# Fitting a nanobody to the helical face of a GYD domain

The target, a GYD domain superfamily protein from unclassified Chloroflexota, poses a problem of mixed chemistry. Its largely helical binding site sets acidic side chains and arginines right beside exposed valine, methionine and leucine. A binder has to cover the greasy parts while giving the neighboring charges either a partner or access to water.

Target sequence: MAIYILLGTLTDEGAENLRVNPDWIGELNRDLEVMGVKMLSQYAVLGPYDIVSLIEAPDNKSVIRVSTELTLRGSLKITTLPAMPIEEYLATLR

Starting nanobody (VHH): QVQLVESGGGLVQAGGSLRLSCAASGSDRRLSRMGWYRQAPGKQRELVAAIFISGFLHYADSVKGRFTLSRDNAKNTVYLQMNSLKPEDTAVYYCNVRTRRSYWGQGTQVTVSS

All structures and outcomes here are model predictions, not experimental results. Residues are numbered sequentially along each chain, without an antibody numbering scheme.

In the starting model, the binder's CDR1 forms salt bridges from R29 to target E13 and from R33 to target D31. CDR2 lies across target D31, V34, M35, R65, E69 and L72, while CDR3 reaches the stretch from E16 to N21 and also E27 and D31. Each trial makes a mutation in the best design so far, which I call the parent.

## The CDR3 and CDR2 contacts

Trial 1 is R101T, in CDR3, where the binder's arginine hydrogen-bonds to the backbone of target V20. Checked in silico, it looks like a wash, and the parent stays. The threonine gives up that bond and rests against target N21. Either the new contact makes up for the old one, or this position contributes little.

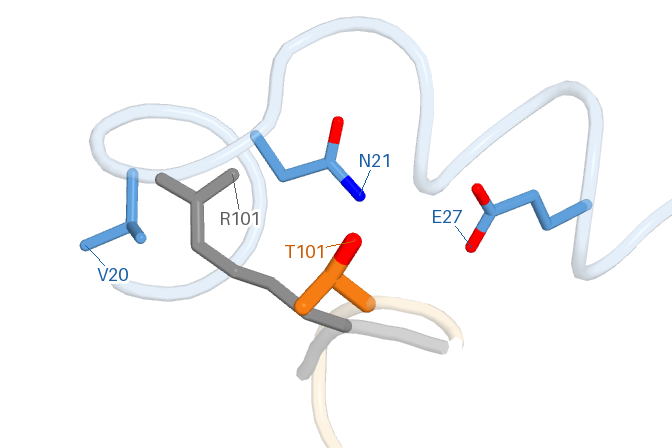
R101T near target V20, N21 and E27, with the old side chain in gray, the new one in orange and target residues in blue. These views use one predicted model apiece and draw its polar contacts as dashes; the description keeps to bonds found in a majority of the models.

Trial 2 makes F52L in CDR2. The phenylalanine lies against target D31, V34, M35 and E69. There is reason to expect that this mutation weakens binding, and it is not kept. Leucine retains the other neighbors but loses V34. Binder I53 picks up target R73 and binder R100 gains a salt bridge to target E13, without making good the loss. Hydrophobicity alone seems insufficient here, and the breadth of the ring probably matters.

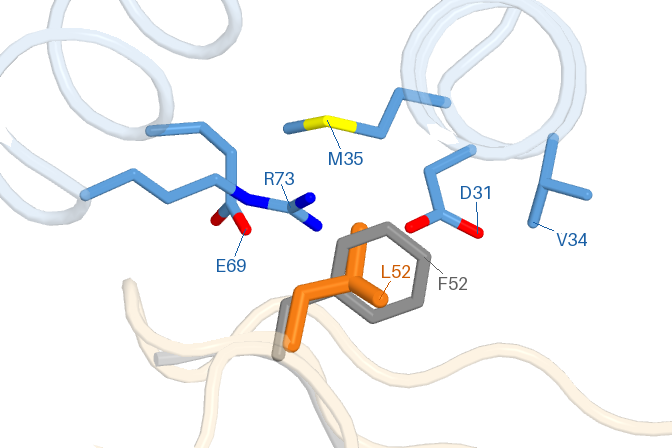
F52L among target D31, V34, M35, E69 and R73.

Trial 3 changes the next residue, I53K. The isoleucine touches target E69 and L72, and its backbone hydrogen-bonds to E69. What the variant does to predicted binding is essentially nothing, so isoleucine stays. Lysine keeps the backbone bond and lies along L72 and R73, while binder L47 comes into contact with target V34. The main chain may be the important part, with lysine's methylenes an adequate substitute against L72.

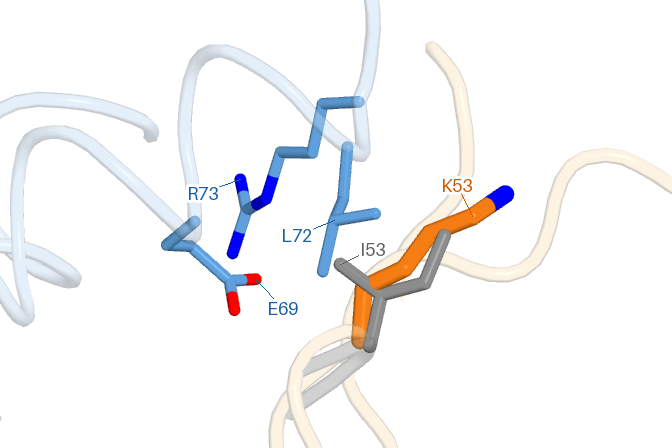
I53K beside target E69, L72 and R73.

Trial 4 returns to CDR3 with R100F. This arginine stretches over target E16, N17 and V20, hydrogen-bonds to N17, and uses its backbone to bond to N21. Applied to this binder, the mutation is predicted to be neutral and is not adopted. Phenylalanine keeps only its contact with N17 and the backbone bond. The arginine side chain is apparently less important than its many neighbors suggest.

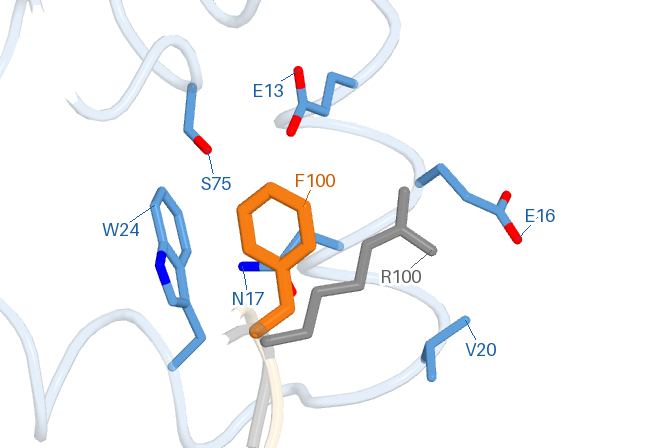
R100F with target E13, E16, N17, V20 and W24.

Trial 5 is S54R in CDR2. The serine sits against target E69 and hydrogen-bonds to it through both backbone and hydroxyl. In the computational screen, the mutation is predicted to weaken binding sharply, and it is dropped. Arginine makes no salt bridge with E69: it loses both bonds and lies on T68 and L72 instead. Binder L47 gains target V34, but over in CDR3, R100 loses its bonds to target N17 and N21. I infer that the long side chain cannot fit the serine's place and shifts the whole binder.

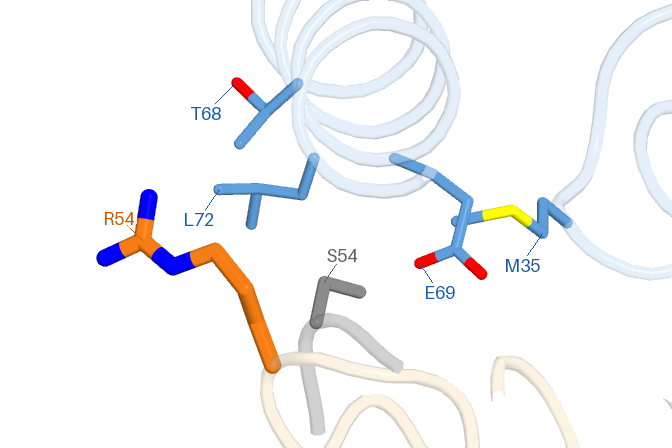
S54R with target M35, T68, E69 and L72.

## Around target E27, D31 and R73

Trial 6 is R98Q in CDR3, where the arginine forms a salt bridge with target D31 and a hydrogen bond to the backbone of E27. Checked in silico, this looks like an upgrade, and R98Q becomes part of the parent. Glutamine hydrogen-bonds to E27 and leaves D31 to binder R33, which now lies more closely against it. Binder R101 also settles onto target V20 and N21. Two arginines may have been crowding the same carboxylate, so that a shorter, neutral side chain lets the neighbors seat better.

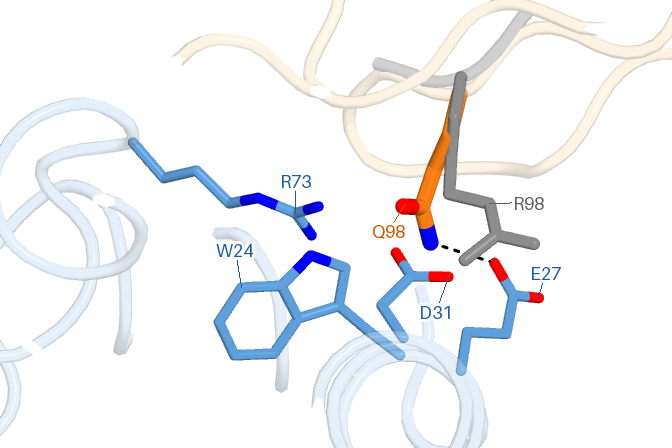
R98Q near target W24, E27, D31 and R73.

Trial 7 applies F52L to this new parent, in which the ring still touches target D31, V34, M35 and E69. Binding is expected to be weaker, and phenylalanine is retained. Leucine again misses V34, and binder R101 loses its contact with target N21. Seeing the same loss in both backgrounds supports the idea that the ring's reach is useful.

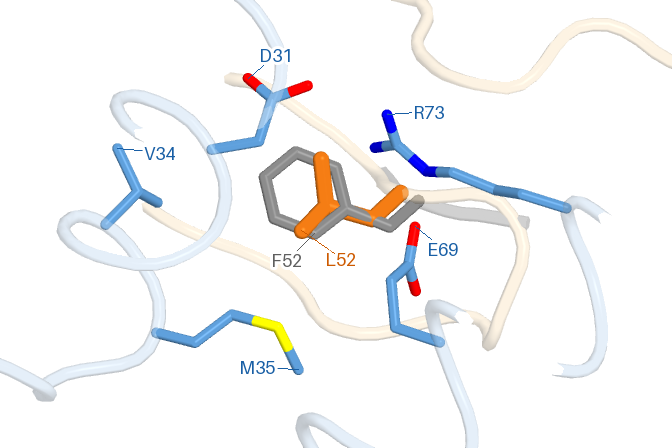
F52L in the Q98 parent, with target D31, V34, M35, E69 and R73.

Trial 8 is R33A in CDR1, replacing the arginine that lies against target D31 and forms a salt bridge with it. Relative to the parent, the variant reduces predicted binding and is discarded. Alanine only grazes D31 and R73. Binder Q98 switches its hydrogen bond from target E27 to D31, and binder R100 finds a salt bridge with target E16. These adjustments apparently cannot replace a positive charge at D31.

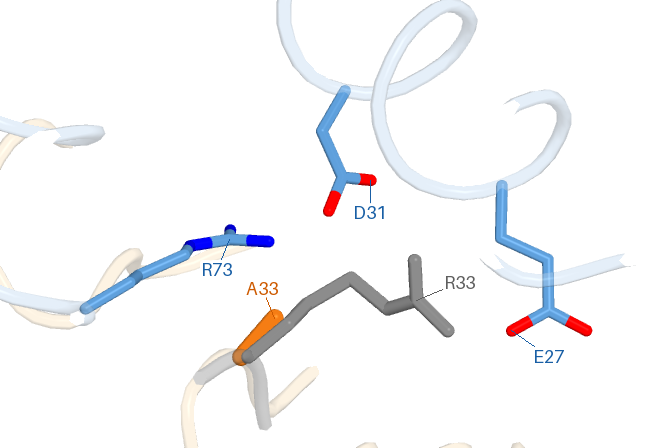
R33A with target E27, D31 and R73.

Trial 9 puts histidine in place of the same salt-bridging arginine, R33H. This mutation is predicted to be severely detrimental, so R33 stays. Histidine does hydrogen-bond to target D31, but it is shorter and mostly uncharged at neutral pH, and binder R101 loses target N21. Both substitutions suggest that D31 wants a full ion pair. The contacts do not explain why histidine costs so much.

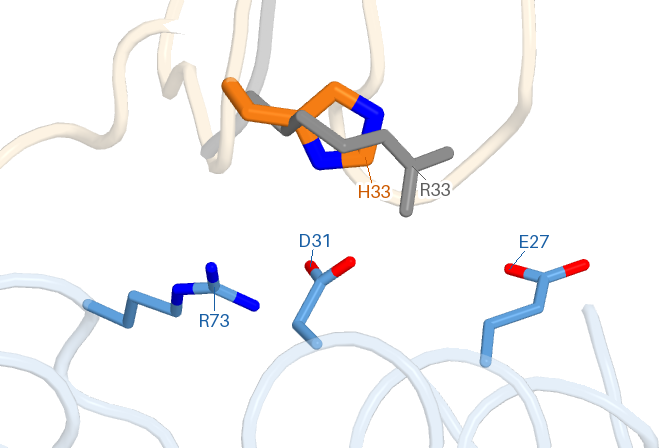
R33H with target E27, D31 and R73.

Trial 10 is S32D, also in CDR1. In the parent, the serine touches target R73 and makes a backbone hydrogen bond to it. The screen predicts stronger binding, and the mutation is carried forward alongside R98Q. Aspartate remains against R73, but the backbone bond is gone and no salt bridge appears, so the contacts alone do not account for the gain. A plausible reason is longer-range electrostatics, since the new negative charge sits near the target's arginine and within a very basic binder loop.

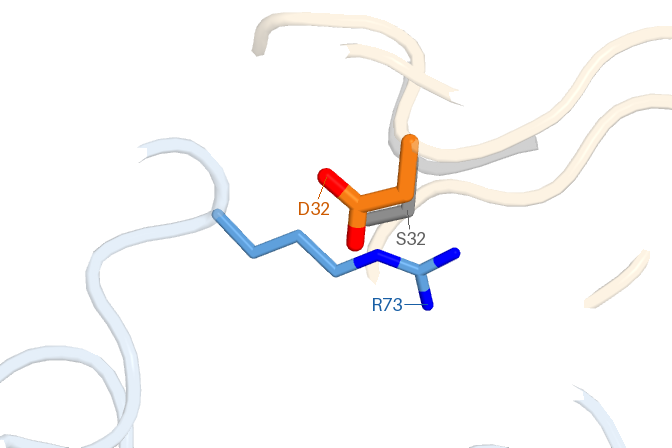
S32D beside target R73.

## The V34 and M35 patch and the E27 edge

Trial 11 makes F56Y in CDR2, where the phenylalanine covers target V34, M35 and R65. In silico it looks like an even trade, and the parent is unchanged. Tyrosine keeps M35 and R65, loses V34 and makes no new hydrogen bond. The ring probably does the work in either case, and the hydroxyl is merely tolerated.

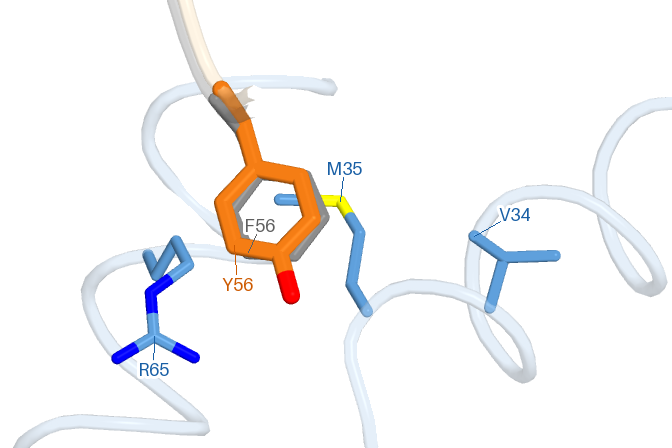
F56Y against target V34, M35 and R65.

Trial 12 is F52E, at the ring that spans target D31, V34, M35 and E69. There is reason to expect much weaker binding, and the mutation is rejected. The variant cannot be placed reliably on the target, so I would read nothing into individual contacts. Chemically, it removes hydrophobic cover and would put a carboxylate between the acidic D31 and E69, both likely penalties.

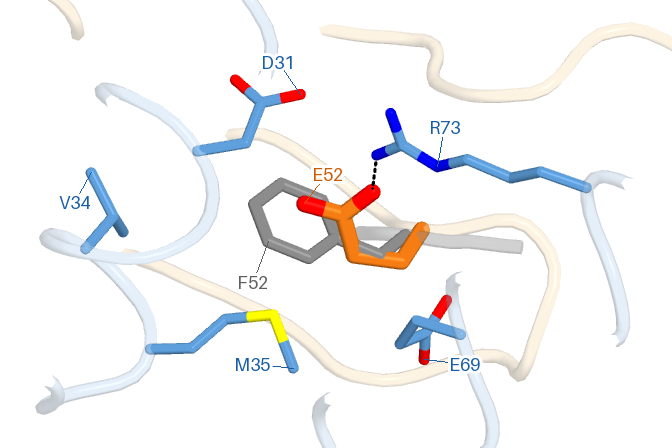
F52E with target D31, V34, M35, E69 and R73.

Trial 13 is S102T in CDR3, where the serine only brushes target E27. The variant does essentially nothing to predicted binding, and serine stays. Threonine does form a hydrogen bond with E27. At the edge of an interface, such a bond may be worth little more than the bonds to water it replaces.

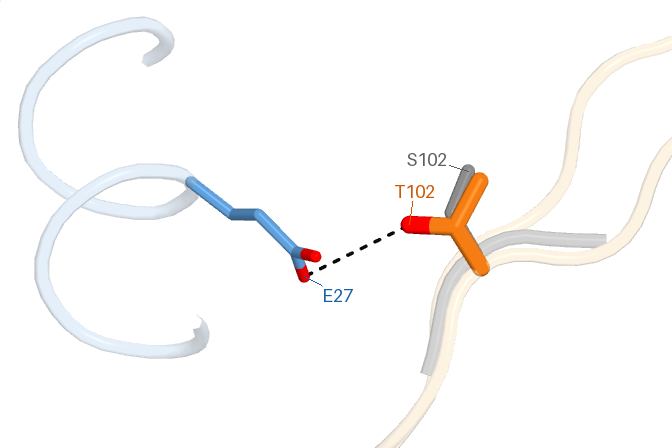
S102T beside target E27.

Trial 14 makes F52N, again replacing the ring that contacts target D31, V34, M35 and E69. It is predicted to be strongly detrimental and is not kept. The model finds no dependable binding arrangement for this variant either. Asparagine is neutral, so charge repulsion is unlikely to be the whole story at this position. Taken with leucine and glutamate, it points to a need for a large nonpolar surface.

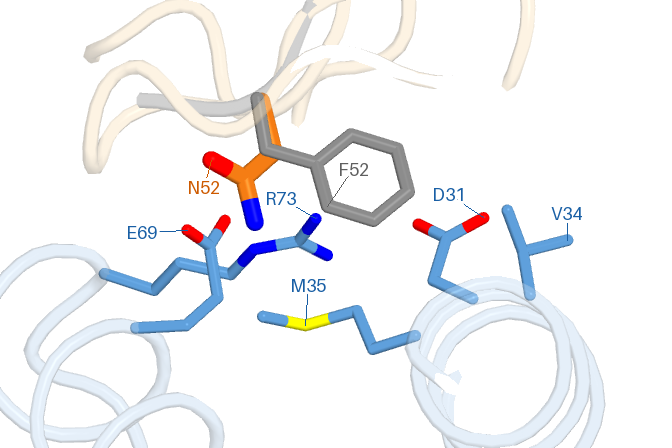
F52N laid onto the parent's pose, with target D31, V34, M35, E69 and R73.

## CDR2 against target E69

Trial 15 is S54A, at the serine that nestles against target E69 and bonds to it through backbone and hydroxyl. The screen predicts weaker binding, so the parent stands. Alanine keeps only the backbone bond, although binder I53 gains contact with E69. Since the mutation simply deletes the hydroxyl, that group's hydrogen bond probably contributes.

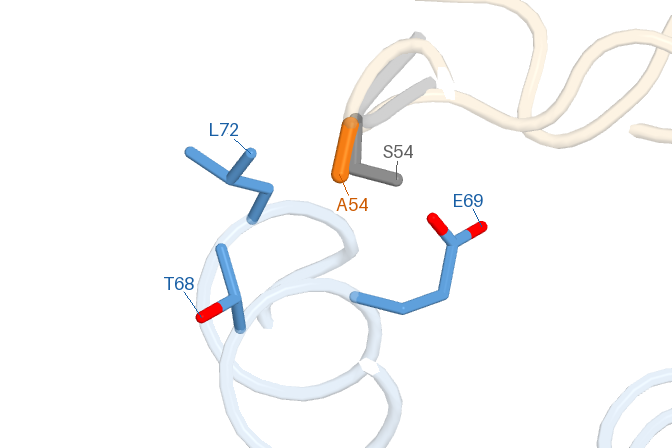
S54A with target T68, E69 and L72.

Trial 16 is S54T, starting from the same serine and its bonds to target E69. Checked in silico, it looks like a downgrade and is not adopted. Threonine preserves both hydrogen bonds and adds contact with T68, while binder I53 gains target E69 and R73. The contacts offer no clear explanation. The extra methyl may strain a tight fit, which would agree with the result for arginine.

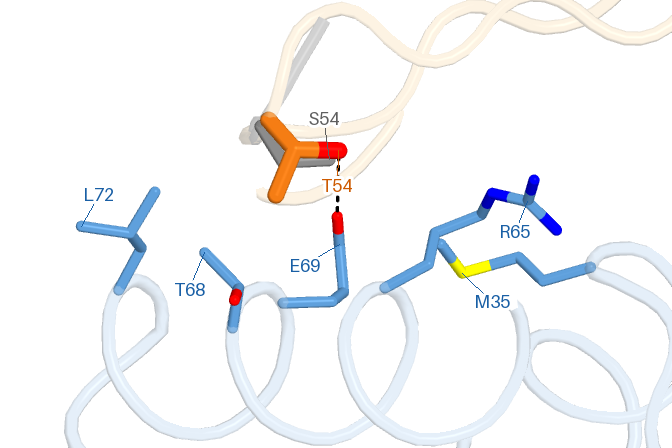
S54T with target M35, R65, T68, E69 and L72.

## What this site asks of a binder

The best design carries S32D and R98Q. It is predicted to bind far better than the starting nanobody, and its interface is modelled with confidence.

Final sequence: QVQLVESGGGLVQAGGSLRLSCAASGSDRRLDRMGWYRQAPGKQRELVAAIFISGFLHYADSVKGRFTLSRDNAKNTVYLQMNSLKPEDTAVYYCNVQTRRSYWGQGTQVTVSS

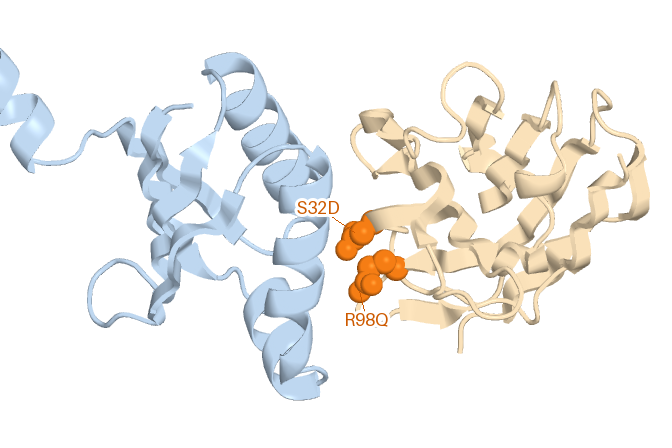
The whole final complex, with the target in pale blue, the binder in pale orange and the side chains that differ from the start as orange spheres.

The predictions favor an interface carried by binder positions 33, 52 and 54. Position 52 wants a broad hydrophobic ring over target V34 and M35: leucine falls short, and the polar replacements fare far worse. Position 54 wants a small hydroxyl for target E69, with serine preferred over alanine, threonine and especially arginine. Position 33 wants arginine paired with target D31.

Around that core, the predictions favor neutral glutamine at binder position 98, facing target E27, and aspartate at 32, beside target R73. Positions 53, 56, 100, 101 and 102 each tolerate the one substitution tried, without a predicted gain. The things to avoid are a second arginine at D31, extra bulk at 54, and a smaller or polar side chain at 52. An added hydrogen bond or contact does not by itself mean better predicted binding on this surface.